User: The target is a YbaB/EbfC family nucleoid-associated protein from Stackebrandtia.

Target sequence: MDQQESTEAARARFAAKLREVEDDLAMLRGARERMVAAGVVAQRQLDETTGTLISRTSEDGTATVVCNGLGKVQRVTLDETVYNKLGEQEVCDAVKQARQLARETARRHHATSGSGHAARR

Starting nanobody, numbered sequentially: QVQLVESGGGLVQAGGSLRLSCGASGTTISGYYLGWYRQASGKQRELVASIQIDGTPNYADSVKGRFTISRDNAKNTVYLQMNSLKPEDTAVYYCKAIDQEYYDTEPYWGQGTQVTVSS

Predicted complex (target, then binder):
């Protein structure tokens, strides 16, 4: 009687411990799955941003710069009709202006995409 | 194929006004940098005015306060309002467009319209 009750109590305590371990593993599995899903969303957003192309032209029309959504320069084009009349510094200044305009546009696009939920009207 | 066609040129007396138009076909101009250039006989082509896709204008010093560039995306047209015209404004005026939404940044040019300002 007492020995049999002690054996049943030990078995019940073991079963309770096993359920606690199984519950912990299920929670850890669920947490890992949520982390993986968040990573997939983040990677998709990065791919969309780097796949976006933005170009801007200097005010005088000399230079056009293409960058991606992160502001990385992809291409620079000079208008041959115009730049043959300019000194090196003037051409350089036009390229810098066009790059700055393109990067400012990329920054606004990124900020709008990444932070816009609660602040939008 | 993108095509630009200028119109509104002609002969005008000094102090007069003209409005140039540049109609685009084969695309919509809403995503384009747009500019007006001019070339006088025996001279190189020079910027007169430009307008960014957000509507920000830029002007050559020689025309500030007299000329106004504007865009009408609904009519697919860019304009140059020219007031207080001087004989030195006499030139062929060209429309220019550069795509700001795609990788192809080759400029497109119109055929030009003659503006002649007499004394």
């Amino acid at each position: 009687m007492d020995q049999q009750e002690s054996t049943e109590a030990a078995r019940a305590r073991f079963a309770a411990k096993l359920r606690e371990v199984e519950d912990d593993l299920a929670m850890l599995r669920g947490a890992r799955e949520r982390m993986v899903a968040a990573g997939v969303v983040a990677q998709r957003q990065l791919d969309e941003t780097t796949g976006t192309l933005i170009s801007r032209t200097s005010e005088d029309g000399t230079a056009t710069v293409v960058c991606n959504g992160l502001g990385k320069v992809q291409r620079v084009t000079l208008d041959e009709t115009v730049y043959n009349k300019l000194g090196e510094q003037e051409v350089c200044d036009a390229v810098k202006q066009a790059r700055q305009l393109a990067r400012e546009t990329a920054r606004r696009h990124h900020a709008t995409s990444g932070s816009g939920h609660a602040a939008r009207r | 194929q993108v095509q630009l066609v200028e119109s509104g040129g002609g002969l005008v007396q000094a102090g007069g006004s003209l409005r140039l138009s540049c109609g685009a076909s084969g695309t919509t101009i809403s995503g384009y940098y747009l500019g007006w250039y001019r070339q006088a006989s025996g001279k190189q082509r020079e910027l007169v005015a430009s307008i960014q896709i957000d509507g920000t204008p830029n002007y050559a010093d020689s025309v500030k306060g007299r000329f106004t560039i504007s865009r009408d995306n609904a009519k697919n047209t860019v304009y140059l309002q020219m007031n207080s015209l001087k004989p030195e404004d006499t030139a062929v005026y060209y429309c220019k467009a550069i795509d700001q939404e795609y990788y192809d940044t080759e400029p497109y040019w119109g055929q030009g319209t003659q503006v002649t300002v007499s004394s």

Every effect on binding here comes from how a structure prediction model rates the interface, so structures and outcomes alike are computed, not measured.

What happens with Y33->R and Y102->F in the nanobody?

Reply: The pair is predicted to weaken binding greatly. Y33, in CDR1, rests against the target's T57 and G61 and hydrogen-bonds to the backbone of E59 and G61, while Y102, in CDR3, only grazes the target's S55. Losing the ring at 33 seems the likelier cause, but the mutant has no reliable placement and the changes cannot be separated. The starting design stays as the baseline.

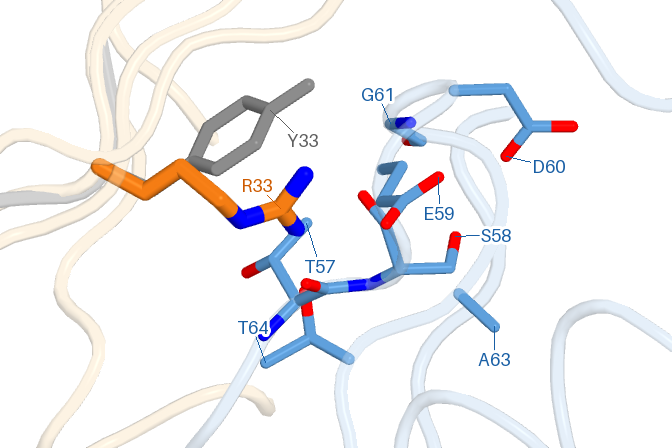
Y33->R overlaid on the baseline's pose near target T57 to G61, with the old side chain gray, the new one orange and target residues blue. The close-ups each come from a single predicted structure, whose polar contacts are dashed; the text follows the consensus of the predictions, so the two can differ.

User: And Y33->G with N58->V?

Reply: This is a large predicted loss, so neither is kept. Glycine removes the ring at 33, and valine lacks the amide with which N58, in CDR2, can hydrogen-bond to the backbone of the target's E59. Either could matter, and the model cannot dock this mutant with confidence.

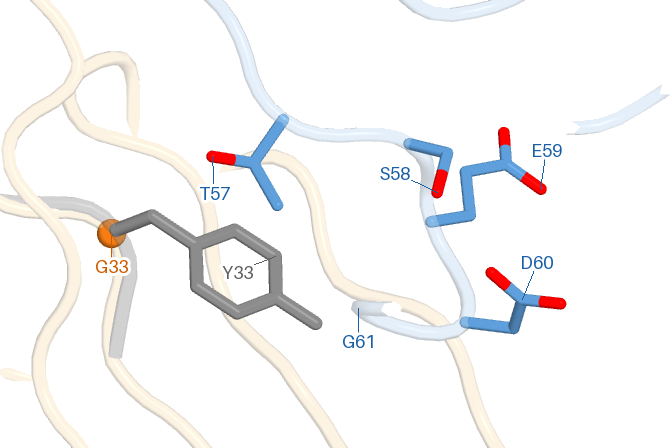
Y33->G overlaid on the baseline's pose, with target T57 to G61.

User: What about I98->A?

Reply: Predicted affinity is far lower, and the baseline stands. I98, in CDR3, only brushes the target's T57 and T64, yet shortening it leaves no trustworthy binding position. It may support the shape of its own loop.

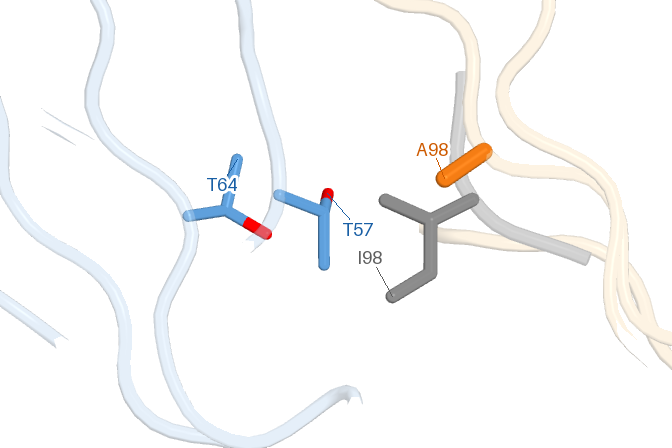
I98->A with target T57 and T64.

User: And I98->L?

Reply: It too is predicted to weaken binding sharply and is dropped, again with no dependable pose. Leucine matches isoleucine in size and hydrophobicity, so branching next to the backbone may be what counts. The faint target contacts do not explain it.

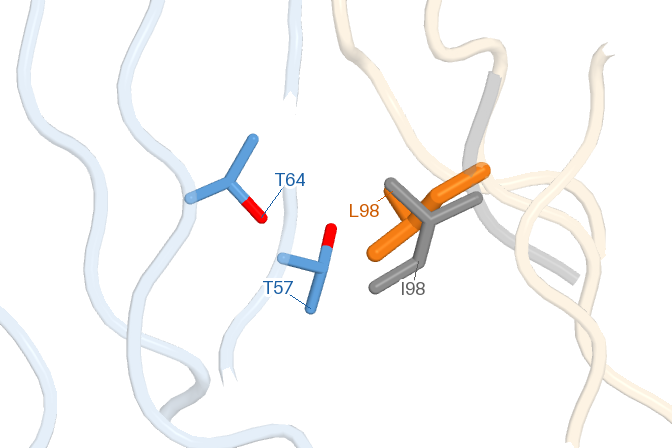
I98->L with target T57 and T64.

User: How does Y102->R fare?

Reply: It is a predicted gain and becomes the baseline. Arginine skims the target's S55 just as tyrosine does, so the contacts offer no reason for the improvement.

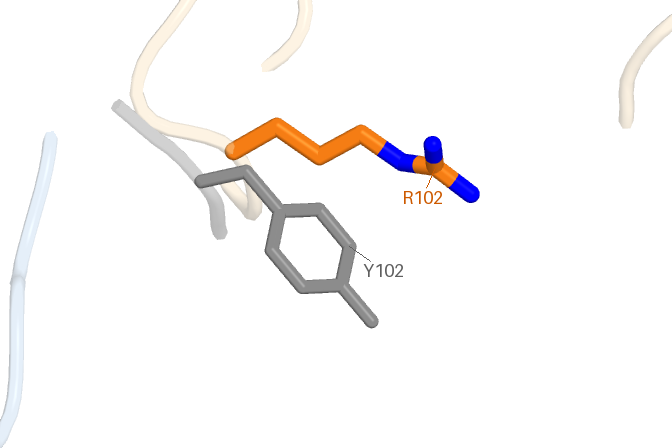
Y102->R, with no target residue close enough to draw.

User: What do N58->H and E101->N do?

Reply: Together they are predicted to strengthen binding, and both are carried forward. In the baseline, N58 simply lies against the target's E59; histidine keeps that contact and adds a hydrogen bond, a natural pairing with a carboxylate. In CDR3, E101 has no consistent partner, whereas asparagine sheds the charge and lightly meets the target's S55. Either change could be responsible.

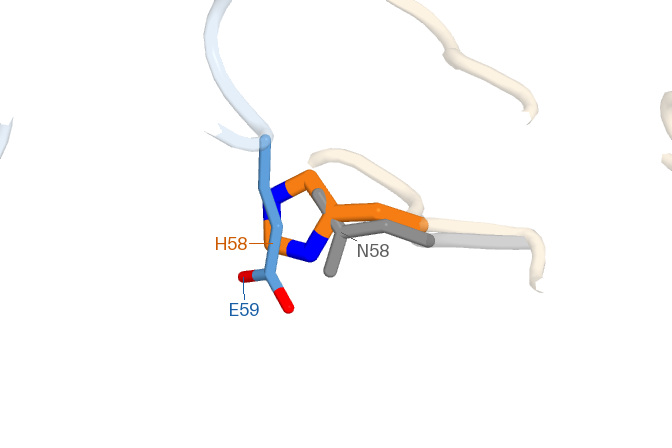
N58->H with target E59.

User: What about Y33->W?

Reply: Predicted affinity is about the same, so the baseline holds. Tryptophan covers the target's T57 and G61 as tyrosine does, but hydrogen-bonds to the backbone of S58 instead of E59 and G61. The nanobody's Y37 also loses touch with the target's V82. Either ring appears to suit this loop.

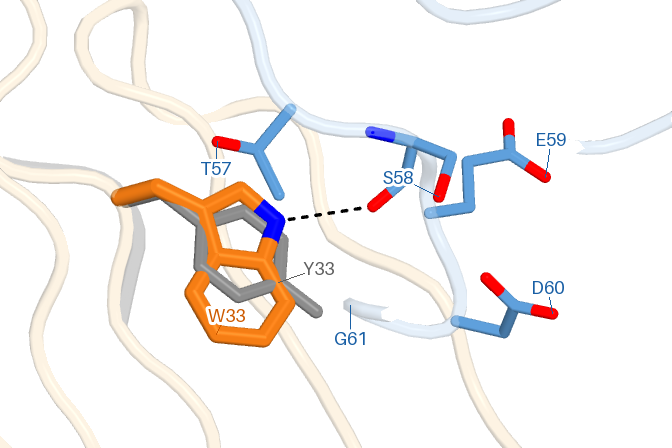
Y33->W with target T57 to G61.

User: And D99->W?

Reply: Predicted affinity is higher, making this the new baseline. In CDR3, the backbone of D99 hydrogen-bonds to the target's S55, which tryptophan hardly reaches. The nanobody's Q100 also gives up its hold on target S55 and R56, and N101 takes over, hydrogen-bonding to both. The benefit probably comes from this rearrangement of the loop rather than from packing by the new ring.

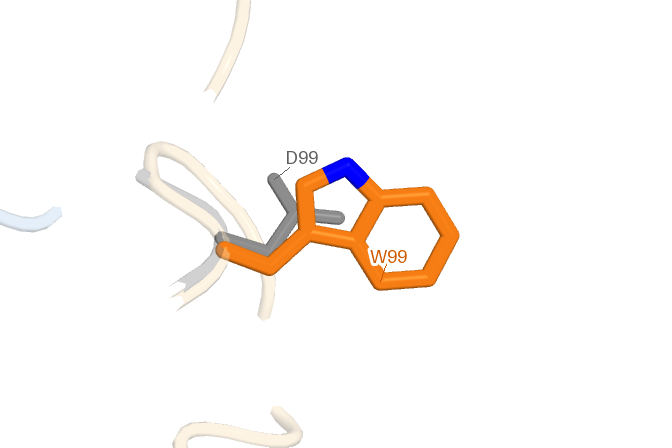
D99->W, with no target residue close enough to draw.

User: What happens with Y33->W and Y103->W together?

Reply: The result is a predicted gain, and both join the baseline. W33 again sits on the target's T57 and G61 and bonds to the backbone of S58. In CDR3, Y103 leans on the target's R75 and hydrogen-bonds to it through its own backbone. Tryptophan retains both contacts and spreads over target L53, V66 and Q74, a partly hydrophobic strand surface suited to a broad ring. Since Y33->W alone is neutral on an earlier baseline, W103 is the likelier source, though it is never tried alone.

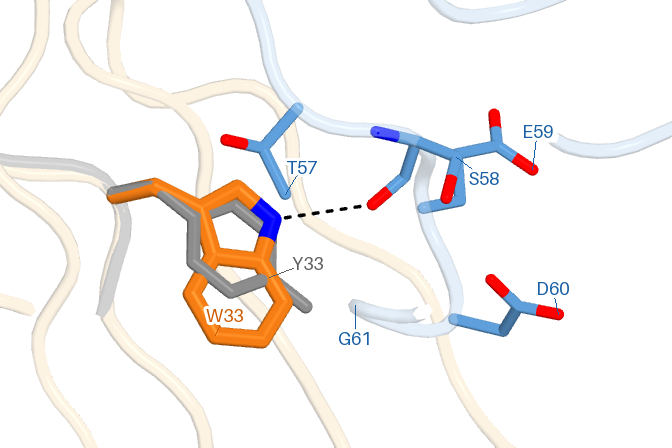
Y33->W with target T57 to G61.

User: How about N101->F with R102->M?

Reply: They are predicted to weaken binding severely and are discarded. Phenylalanine cannot reproduce the side-chain hydrogen bonds from N101 to the target's S55 and R56. Methionine removes the charge of R102, which lies loosely by target L53, S55 and V66. No convincing complex emerges, so blaming position 101 is only an inference.

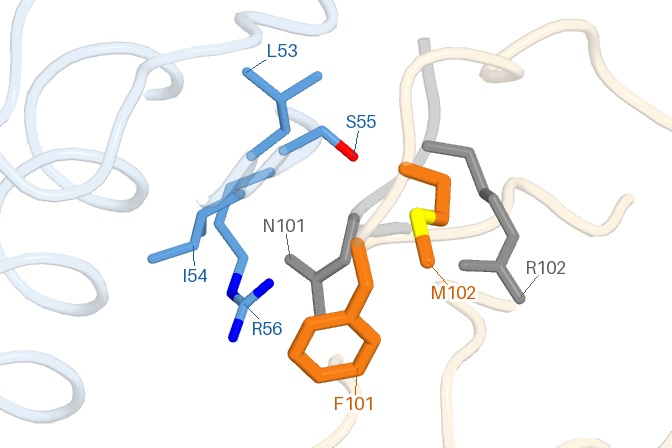
N101->F and R102->M with target L53 to R56.

User: And N101->D with D104->L?

Reply: Predicted binding is essentially unchanged, and the baseline stays. Aspartate, shaped like asparagine, preserves the bonds to the target's S55 and forms a salt bridge with R56 in place of the hydrogen bond. Position 104 only grazes the target's R75 before and after, while the nanobody's W109 loses contact with target T81. Both changes seem tolerated, though their effects could offset each other.

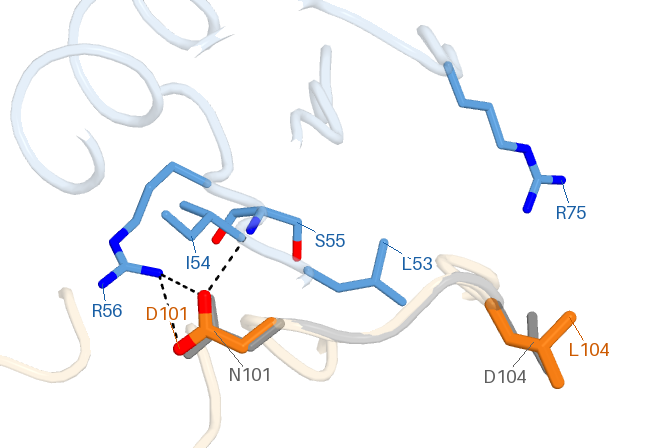
N101->D and D104->L with target L53 to R56 and R75.

User: What do N101->S and R102->S give?

Reply: They give a predicted loss and are not kept. S101 retains the backbone bond to the target's S55, but its shorter side chain holds neither S55 nor R56. The backbones of the nanobody's W99 and Q100 bond to that serine again, and W103 slips off the target's V66. S102 makes the same faint contacts as arginine. The loop appears to drift toward its earlier arrangement.

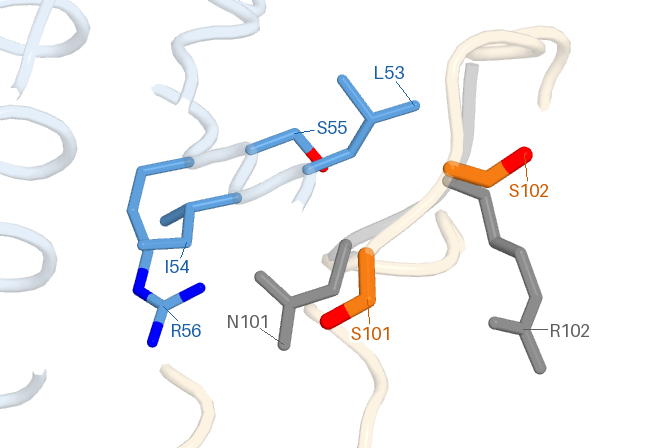
N101->S and R102->S with target L53 to R56.

User: What about T105->I?

Reply: Predicted affinity is lower, so threonine stays. T105, in CDR3, sits against the target's T64 and hydrogen-bonds to T77. Isoleucine keeps T64 and reaches V66, but has no hydroxyl for T77. The nanobody's Y37 and K96 also lose their bonds to the backbone of target D60 and G61, respectively. Extra hydrophobic contact apparently does not repay these polar losses.

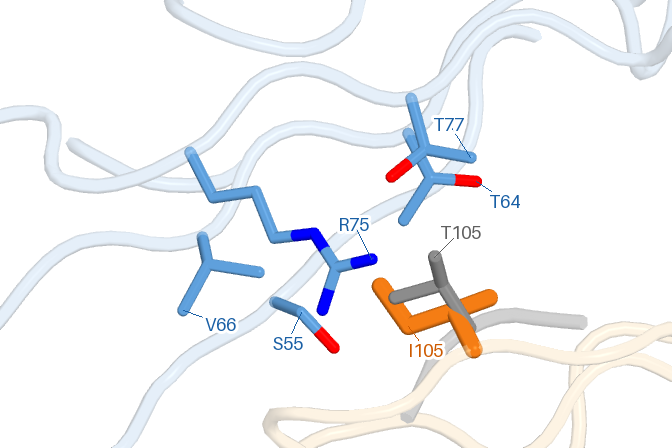
T105->I with target T64, V66 and T77.

User: And N101->S with R102->Y?

Reply: The predicted loss is large, and the baseline is retained. S101 again keeps only its backbone bond to the target's S55. Y102 settles onto target L53 and bonds to R75 through its backbone, while the nanobody's W103 loses target V66 and Q74. The drop exceeds that with S102, suggesting that tyrosine unseats its neighbour.

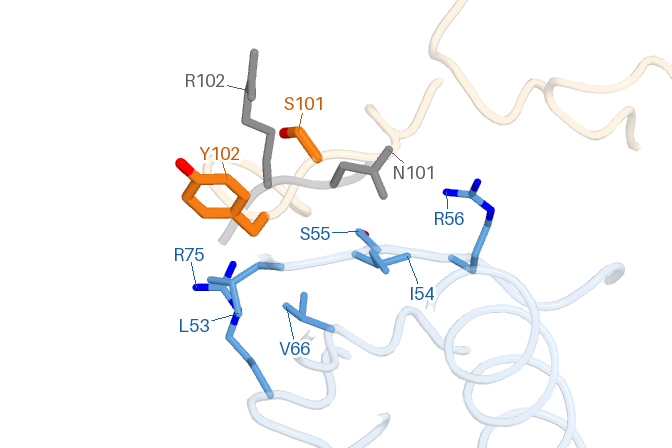
N101->S and R102->Y with target L53 to R56, V66 and R75.

User: What does N101->E do?

Reply: It is predicted to weaken binding greatly and is set aside. Glutamate loses the hydrogen bonds to the target's S55 and R56, merely brushing L53 and S55. The backbones of the nanobody's W99 and Q100 return to that serine, and W109 leaves the target's T81. Aspartate carries the same charge and keeps the bonding pattern, so the extra length is the probable problem.

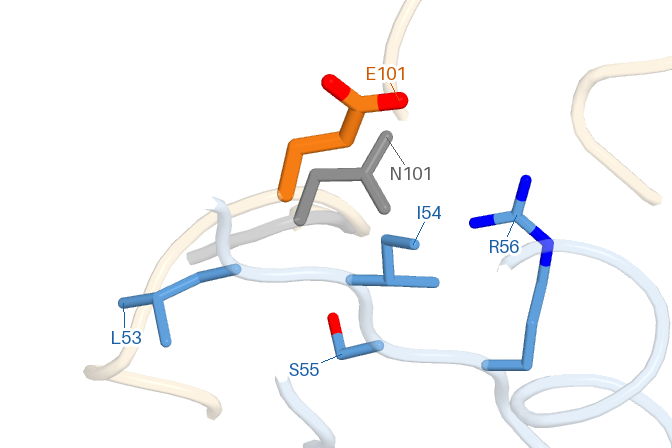
N101->E with target L53 to R56.

User: How about I53->L with N101->S?

Reply: Predicted affinity is much lower, and neither is adopted. The nanobody's I53, in CDR2, presses against the target's R56, which leucine scarcely touches. S101 also lets go of that arginine, the backbones of W99 and Q100 bond to target S55, and W109 loses target T81. Loosening both holds on R56 may explain the drop, but neither change is isolated.

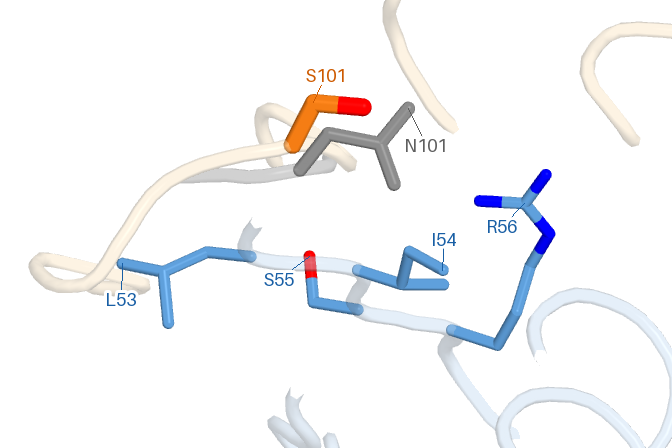
N101->S with target L53 to R56.

User: Which design is best overall, and what does this target want from a binder?

Reply: The best carries Y33->W, N58->H, D99->W, E101->N, Y102->R and Y103->W. Its interface is modelled with confidence, and its predicted affinity is far higher than the starting design's.

Final nanobody: QVQLVESGGGLVQAGGSLRLSCGASGTTISGYWLGWYRQASGKQRELVASIQIDGTPHYADSVKGRFTISRDNAKNTVYLQMNSLKPEDTAVYYCKAIWQNRWDTEPYWGQGTQVTVSS

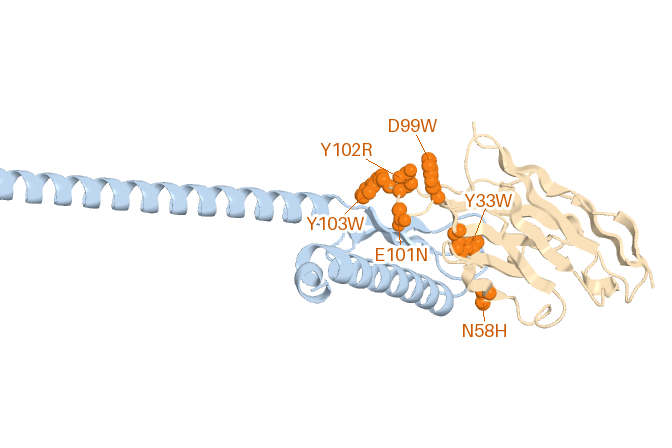
The final complex, with the target pale blue, the nanobody pale orange and side chains that differ from the start as orange spheres.

Along the target's strands, the predictions favor a short polar residue at nanobody position 101, asparagine or perhaps aspartate, to bond with target S55 and R56. They also favor a broad ring at 103 over target L53, V66, Q74 and R75, and threonine's hydroxyl at 105 for target T77. Tryptophan at 99, arginine at 102 and isoleucine at 98 are preferred despite little direct contact, possibly because they shape CDR3.

Around the target's T57 to G61, they favor tyrosine or tryptophan at nanobody position 33, and histidine at 58 appears to suit target E59. The nanobody's I53 lies on target R56, and its K96 forms a salt bridge with target D79. K96 is never varied, nor are the other contacting residues Y37, Q44, L47, S50, Q52, Q100 and W109, so their importance is untested.

The predictions argue against alanine or leucine at 98, glutamate at 101 once W99 is present, and isoleucine at 105. On the weaker evidence of paired changes, they also disfavor losing the ring at 33, leucine at 53, serine or phenylalanine at 101, and tyrosine at 102 beside W103.